The target was a Peptidase M15C domain-containing protein.

Target sequence: MTLRQKQSLFARLICELIPHIFDQGYEVTLGDAWAKSGHCKNSNHYIRLAIDLNLFKDGKYLTDTESHKPFGEYWESLHPLCAWGGRFSQPDGNHYSLKHNGRA

Starting nanobody, numbered sequentially along the chain: QVQLQESGGGLVQPGGSLRLSCAASGFTVSNYPMSWVRQAPGEGREWVSSILPRTGFTYYADSVKGRFTIARDNVKNTLYLLMDSLKSDDTAVYYCAKLAPLFSGYGGNFYWGQGTQVTVSS

In silico complex, binder last:
Amino acid sequence: MTLRQKQSLFARLICELIPHIFDQGYEVTLGDAWAKSGHCKNSNHYIRLAIDLNLFKDGKYLTDTESHKPFGEYWESLHPLCAWGGRFSQPDGNHYSLKHNGRA
Amino acid sequence: QVQLQESGGGLVQPGGSLRLSCAASGFTVSNYPMSWVRQAPGEGREWVSSILPRTGFTYYADSVKGRFTIARDNVKNTLYLLMDSLKSDDTAVYYCAKLAPLFSGYGGNFYWGQGTQVTVSS
Repeated sequence: MTLRQKQSLFARLICELIPHIFDQGYEVTLGDAWAKSGHCKNSNHYIRLAIDLNLFKDGKYLTDTESHKPFGEYWESLHPLCAWGGRFSQPDGNHYSLKHNGRA
Repeated sequence: QVQLQESGGGLVQPGGSLRLSCAASGFTVSNYPMSWVRQAPGEGREWVSSILPRTGFTYYADSVKGRFTIARDNVKNTLYLLMDSLKSDDTAVYYCAKLAPLFSGYGGNFYWGQGTQVTVSS
């Protein structure tokens, strides 16, 4: 699968995730979906295969990994390439991505 | 209670076709990511195909692409796998899965059926 094909797949899978979050009574705002800097070296944000989601419930900003967990699990179930940042050795619970060349 | 029941497996010759069914109860199949996963003797589980809930987009492992078709019937609340051009490498127990963690070791809310045996033998 080419990089362009993965980017297209990523966009399609985000269209499954975001409406699901709203259906569960949460709200999101979109964080970095594409960046030139401000993330780890070789970050999938630099190639448009990652997005940060800011999660809210009843107007409260939820920053903890456990709050993201139901949506991280949902994301992981959508495609074998899906990766959720809550699994990282340094957890990054707002990070949703596709695997590419050994990176998530 | 969520239940998944696979059927339609059997013995076929190479080049043959089968249709697997997965009858679901306790949830609506069109509201969740649904997958087929298989396990050959002495091997780990291998993802075969998935269908996305909202878009209905389907995708396949490279090993089955062009030969297998995943589908769902929302009236019967049933997931299908149409398997054409079967090969000996397709011999496995096939499982239907709801919210399957396809490559994650993370224990989420996921459900499997009992499986149905497909044997492709010359």

The structures and binding effects described here, however plausible, were predicted rather than measured.

## Mutant 1

The swaps were arginine 54 to tyrosine in CDR2 and leucine 102 to threonine in CDR3. Arg54 had touched target Glu16 and Pro19 and formed a salt bridge with Asp23, while Leu102 had rested on target His79 and Pro80. Predicted binding was much stronger, and this mutant became the incumbent.

Tyr54 kept a backbone hydrogen bond to target Glu16, lay along Pro19 and His20, and hydrogen-bonded to Asp23. Thr102 touched only target Pro80. A ring with a polar tip probably suited this helical surface, though neither swap was tested alone.

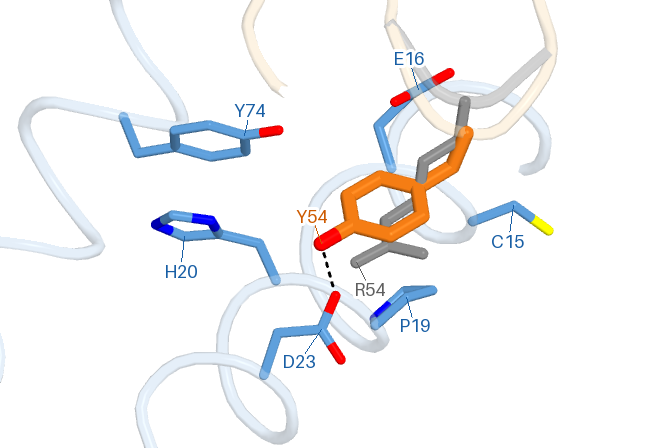
Arginine 54 (gray) to tyrosine (orange), with target residues including Glu16, Pro19, His20 and Asp23 in blue. Only one of the repeated predictions is pictured each time, with dashes for its possible hydrogen bonds; a bond that most other predictions lack is treated as absent in the text.

## Mutant 2

Tyrosine 54 to aspartate came with phenylalanine 57 to tyrosine, also in CDR2. The old rings had covered the target's Glu16 to Asp23 stretch and Arg12, respectively. Predicted affinity decreased sharply. Tyr57 still met target Arg12, but Asp54 made no lasting contact, and binder Thr55 lost its backbone hydrogen bond to target Glu16. The acidic helix may have repelled the aspartate.

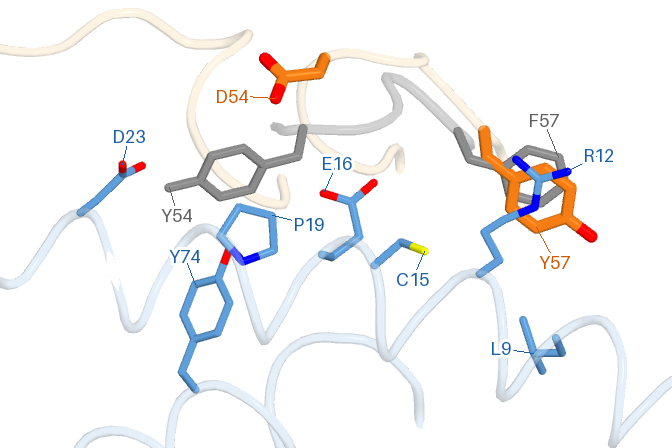
Tyrosine 54 to aspartate and phenylalanine 57 to tyrosine, with target Arg12, Glu16 and Asp23.

## Mutant 3

Proline 33 to leucine changed a CDR1 residue seated against target Tyr74 and Leu78. The swap was computed to be highly unfavorable. The nanobody could not be placed reliably on the target, perhaps because leucine was too large or the loop needed proline's rigidity.

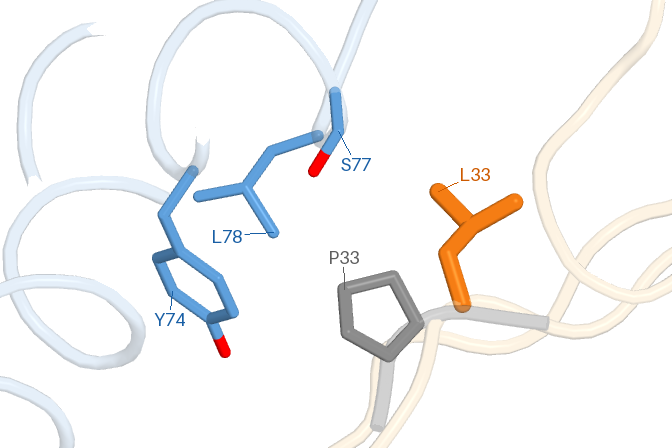
Proline 33 to leucine, with target Tyr74, Ser77 and Leu78.

## Mutant 4

Proline 101 to glutamine was paired with threonine 102 to serine in CDR3. The proline had spanned target Ser77 through Pro80, and the threonine had touched that same Pro80. Predicted binding was much weaker. Neither replacement held a contact, although binder Tyr59 gained hydrogen bonds to the target backbone. Added flexibility may have let the loop drift.

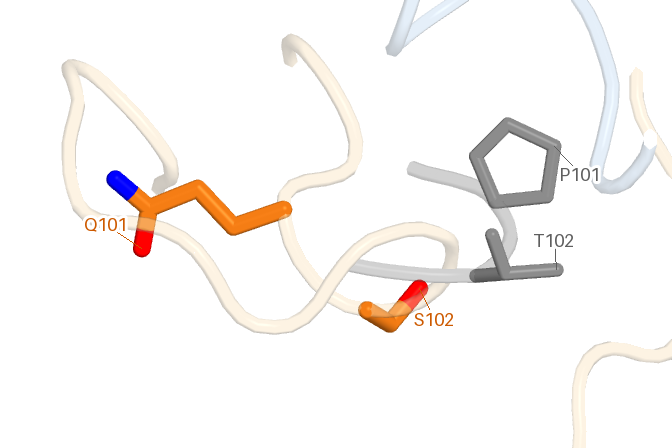
Proline 101 to glutamine and threonine 102 to serine, with the old binder overlaid on the new pose.

## Mutant 5

This mutant combined tyrosine 54 to histidine with glycine 56 to arginine. Tyr54 had reached from target Glu16 to Asp23, whereas Gly56 had only grazed that glutamate. The pair was predicted to weaken binding greatly. His54 retained target Glu16 and Pro19 but missed His20 and Asp23, suggesting that its ring was too short. Arg56 stayed at the margin.

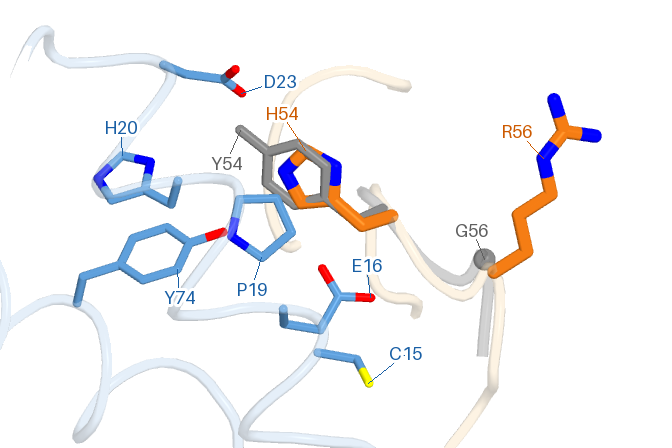
Tyrosine 54 to histidine and glycine 56 to arginine, with target Glu16, Pro19, His20 and Asp23.

## Mutant 6

Proline 33 to glutamine accompanied threonine 55 to histidine. Pro33 had sat on target Tyr74 and Leu78, and Thr55 in CDR2 had hydrogen-bonded to target Glu16 through both backbone and side chain. Predicted affinity decreased steeply, and no dependable binding arrangement emerged. Either larger residue could have crowded the interface.

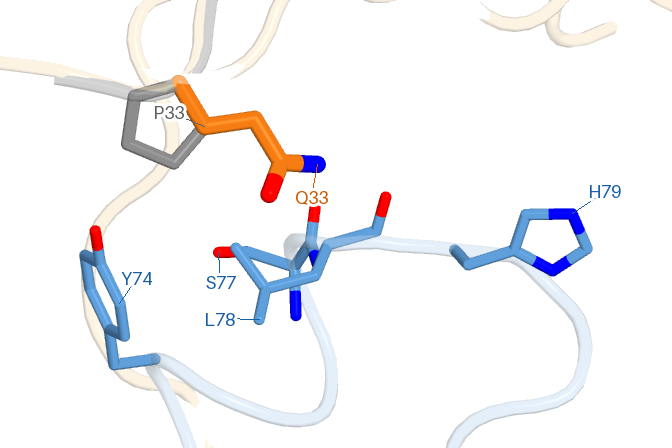
Proline 33 to glutamine, overlaid on the earlier pose, with target Tyr74, Ser77, Leu78 and His79.

## Mutant 7

Threonine 55 to serine and phenylalanine 57 to leucine altered the residues facing target Glu16 and Arg12, respectively. Predicted binding was weaker. Ser55 preserved the hydrogen bonding to target Glu16 but not the packing, and Leu57 still touched target Arg12. Threonine's methyl group may have mattered, though the second swap left this uncertain.

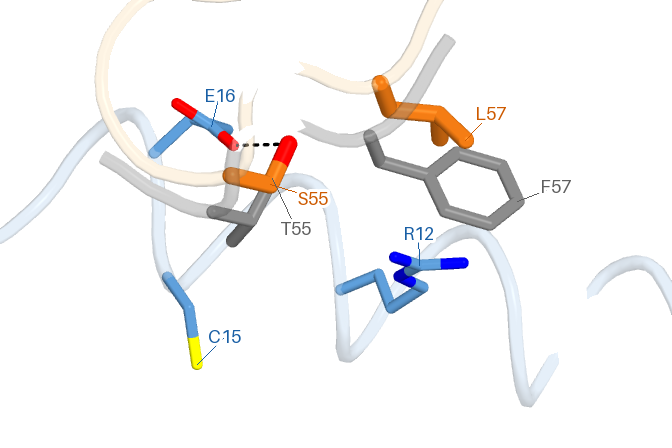
Threonine 55 to serine and phenylalanine 57 to leucine, with target Arg12, Cys15 and Glu16.

## Mutant 8

Proline 101 to alanine removed the ring lying across target Ser77 through Pro80. It was computed to be strongly unfavorable. Ala101 made no stable contact, and binder Phe103 took over part of that surface. Proline probably both filled the site and shaped this version of CDR3.

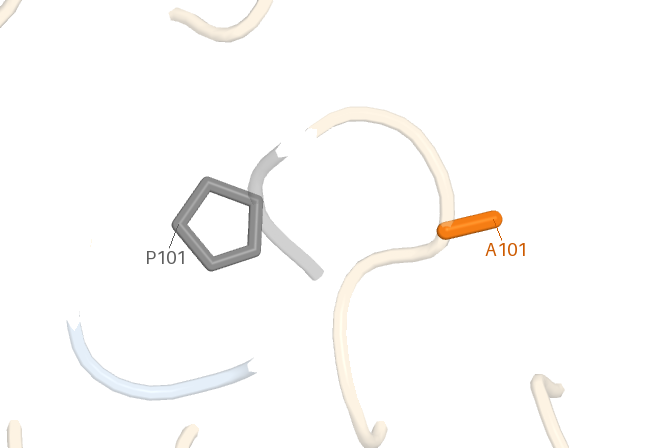
Proline 101 to alanine, with the old binder superimposed on the new pose.

## Mutant 9

Phenylalanine 57 to serine replaced the ring leaning on target Arg12. Predicted affinity increased, making this mutant the incumbent. Ser57 stayed against the arginine and added a hydrogen bond to it. A small hydroxyl side chain apparently suited this charged neighbor better than a large hydrophobic one.

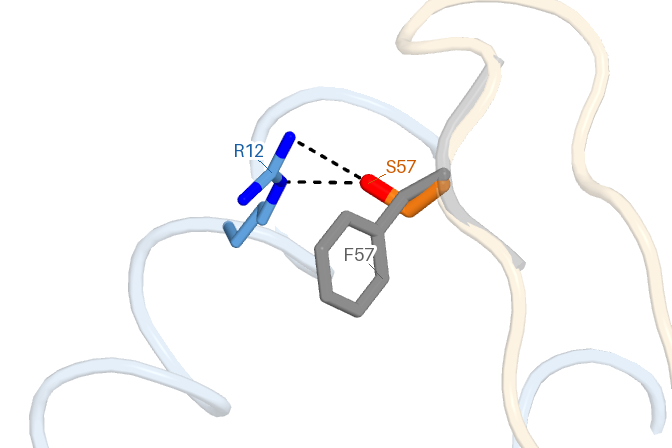
Phenylalanine 57 to serine, with target Arg12.

## Mutant 10

Tyrosine 54 to arginine was joined by tyrosine 106 to methionine in CDR3. Tyr54 had lain along the target's Glu16 to Asp23 stretch, and Tyr106 against target Glu73 and Ser77. The swaps were predicted to weaken binding. Arg54 formed a salt bridge with target Asp23 but missed His20, and Met106 found no steady partner. The charge pair seemingly could not make up for the lost aromatic packing.

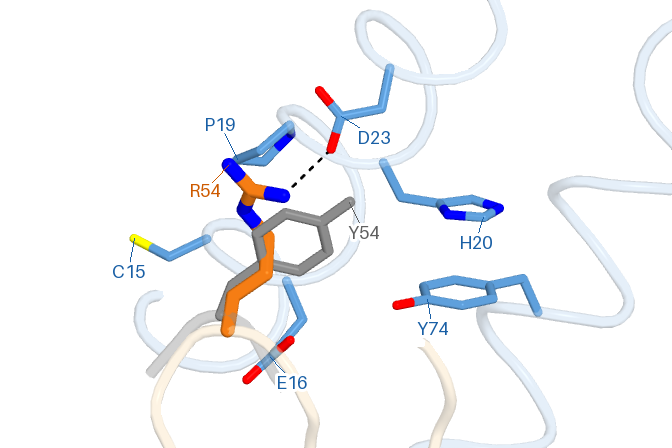
Tyrosine 54 to arginine, with target Glu16, Pro19, His20 and Asp23.

## Mutant 11

The swaps were serine 57 to phenylalanine and tyrosine 106 to arginine. Ser57 had hydrogen-bonded to target Arg12, and Tyr106 had touched target Glu73 and Ser77. Predicted affinity decreased. Phe57 met target Arg12 without a hydrogen bond, and Arg106 did not settle on the target despite its potential to pair with glutamate. Either loss could have contributed.

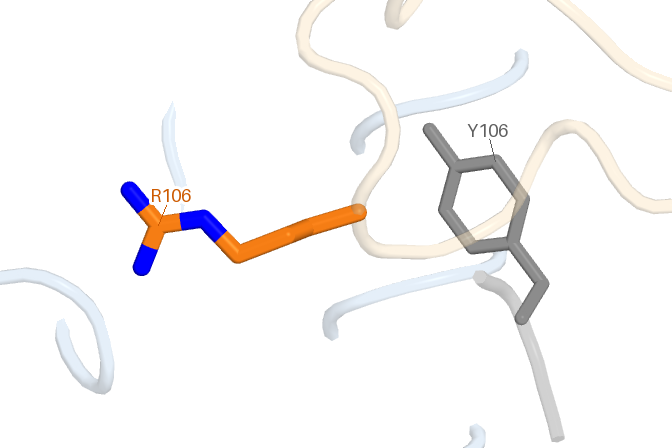
Tyrosine 106 to arginine, with the old binder overlaid on the new pose.

## Mutant 12

Alanine 100 to histidine came with proline 101 to isoleucine. Ala100 had brushed target Glu76 through Leu78, and Pro101 had covered target Ser77 through Pro80. The combination was computed to be unfavorable. His100 remained peripheral, while Ile101 met target Glu76 and Ser77 but left Leu78, His79 and Pro80. The loop may have shifted without proline's constraint.

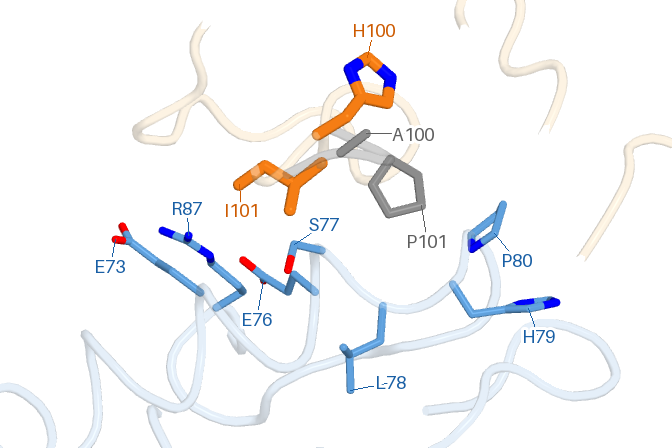
Alanine 100 to histidine and proline 101 to isoleucine, with target Glu76 through Pro80.

## Mutant 13

This mutant carried tyrosine 54 to leucine and tyrosine 106 to histidine. The former tyrosine had spanned target Glu16 to Asp23, and the latter had rested on target Glu73 and Ser77. Predicted binding was far weaker. Leu54 lost target His20 and Asp23, plausibly for lack of length and a hydroxyl. His106 moved to target Arg87 and binder Pro101 shed much of its packing, so the cause may have been shared.

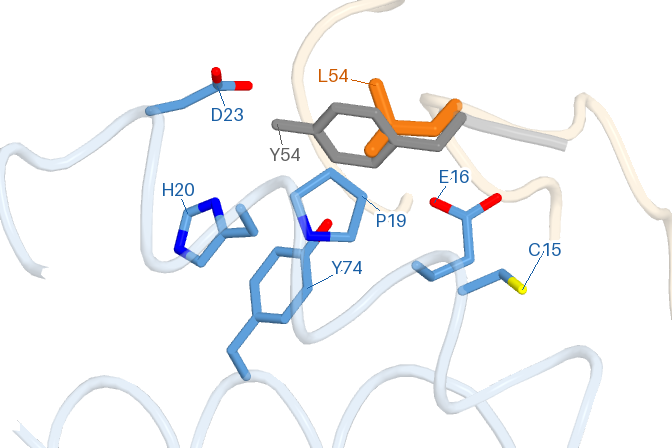
Tyrosine 54 to leucine, with target Glu16, Pro19, His20 and Asp23.

## Mutant 14

Phenylalanine 103 to serine and glycine 108 to proline changed CDR3 residues that had no persistent contact with the target. Together they were predicted to strengthen binding, and the mutant became the incumbent.

Ser103 made a backbone hydrogen bond to target Lys69, and Pro108 settled against target Glu73 and Glu76. Binder Leu99 gained target Tyr74 and Ser77, while binder Pro101 left target Ser77, Leu78 and His79. The loop appeared to have reseated, possibly stiffened by the new proline, but neither swap could be credited alone.

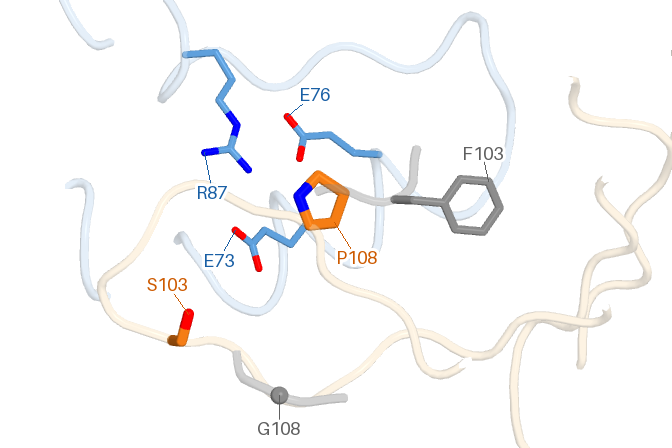
Phenylalanine 103 to serine and glycine 108 to proline, with target Glu73, Glu76 and Arg87 and the old binder overlaid on the new pose.

## Mutant 15

Serine 57 to alanine was paired with threonine 102 to aspartate. In this incumbent, Ser57 had only skimmed target Arg12, and Thr102 had rested on target Lys69 and Pro70. Predicted affinity decreased.

Ala57 touched target Arg12. Asp102 formed a salt bridge with target Arg87 but lay near the like-charged Glu73, and binder Ser103 and Gly105 lost their backbone hydrogen bonds to target Lys69. These costs may have outweighed the bridge.

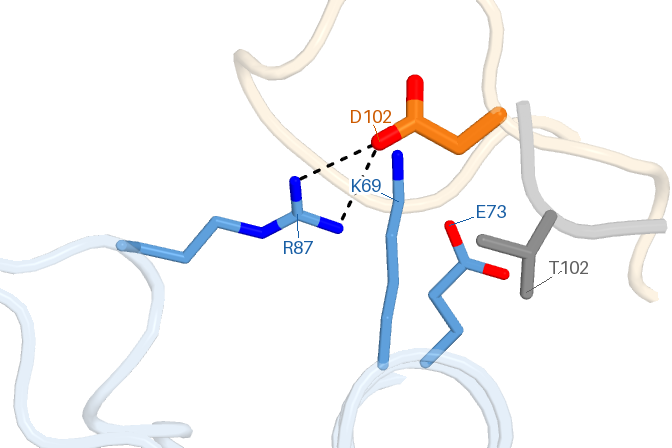
Threonine 102 to aspartate, with target Lys69, Glu73 and Arg87 and the old binder superimposed on the new pose.

## Mutant 16

Tyrosine 54 to asparagine replaced the side chain touching target Glu16, Pro19, His20 and Asp23. Predicted binding was weaker. Asn54 added hydrogen bonds to target Glu16 but reached none of the others. As a lone swap, it suggested that coverage along the helix mattered more than extra bonding at one spot.

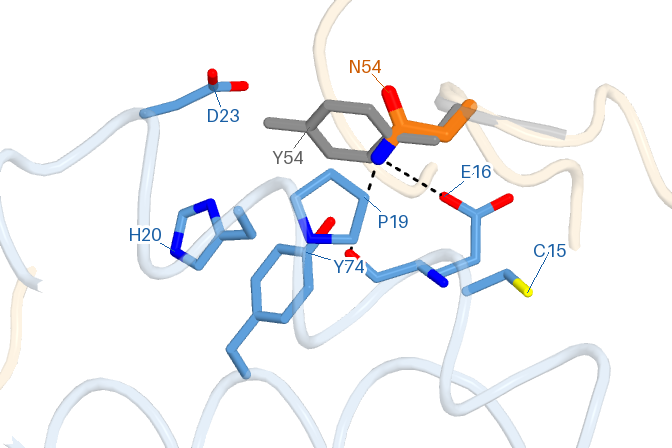
Tyrosine 54 to asparagine, with target Glu16, Pro19, His20 and Asp23.

## Mutant 17

Leucine 52 to tryptophan in CDR2 accompanied threonine 102 to serine. Leu52 had sat between target Glu16 and Leu78, and Thr102 against target Lys69 and Pro70. The pair was computed to be very unfavorable, and the complex could not be modelled with confidence. Tryptophan was plausibly too bulky, though an effect of the serine could not be excluded.

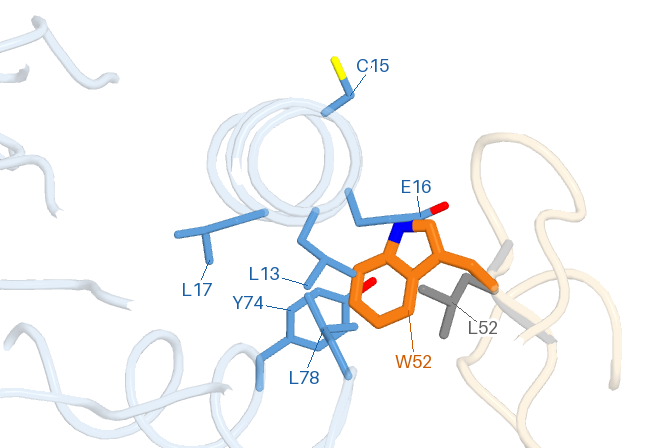
Leucine 52 to tryptophan, overlaid on the earlier pose, with target Leu13, Glu16, Tyr74 and Leu78.

## Mutant 18

Tyrosine 59 to histidine changed a CDR2 residue touching target Leu9, Leu13 and His79. Predicted affinity was essentially unchanged, and the incumbent stayed. His59 kept only target His79, while binder Tyr106 picked up target Arg87. The contacts did not clearly explain why leaving the leucines cost so little.

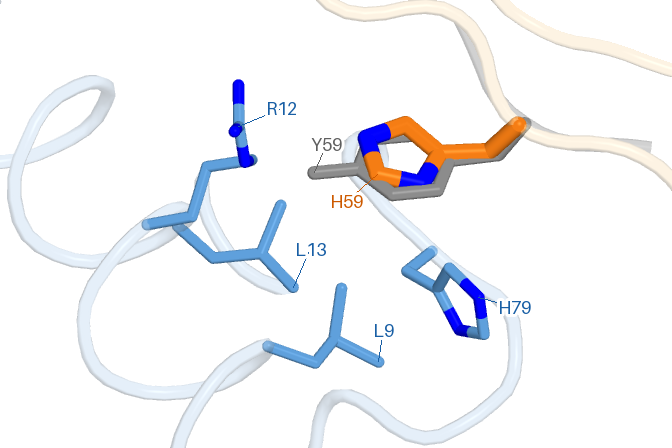
Tyrosine 59 to histidine, with target Leu9, Arg12, Leu13 and His79.

## The resulting design

Mutant 14 was the best overall, with far stronger predicted binding than the starting nanobody. It carried Tyr54, Ser57, Thr102, Ser103 and Pro108.

Final sequence: QVQLQESGGGLVQPGGSLRLSCAASGFTVSNYPMSWVRQAPGEGREWVSSILPYTGSTYYADSVKGRFTIARDNVKNTLYLLMDSLKSDDTAVYYCAKLAPTSSGYGPNFYWGQGTQVTVSS

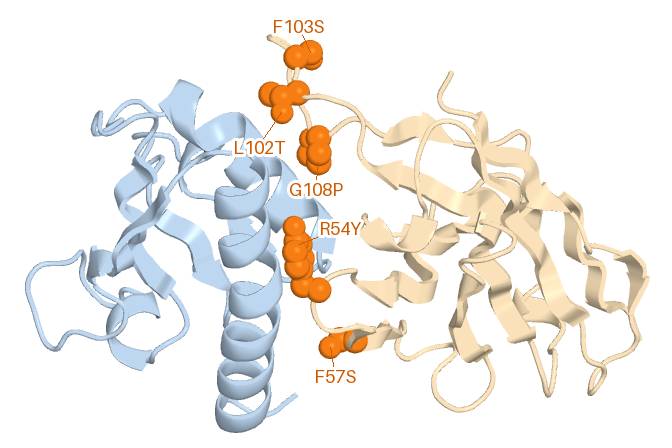
The whole final complex, with the target pale blue, the binder pale orange and the side chains that differ from the start as orange spheres.

## What the target wanted

Along the target helix bearing Glu16 and Asp23, the predictions favored tyrosine at binder position 54, whose ring and hydroxyl combined packing with polar reach. Beside it they favored Thr55, hydrogen-bonded to target Glu16. Serine was preferred to phenylalanine at binder position 57, and position 59 tolerated histidine. The compact nonpolar binder residues Pro33 and Leu52 met target Leu78, while framework Trp47, never varied, rested on target Pro80.

In CDR3, the predictions favored Pro101, at least before the loop reseated, along with neutral Thr102 and the combination of Ser103 and Pro108. That loop offered backbone hydrogen bonds to target Lys69 and Arg87 and packed along the helix from Lys69 to Ser77.

The predictions argued against larger residues at binder position 33 and probably 52, shorter ones at 54, and aspartate near the target's acidic side chains, although much of this evidence came from paired swaps. An added salt bridge or hydrogen bond did not ensure stronger predicted binding when existing contacts were lost.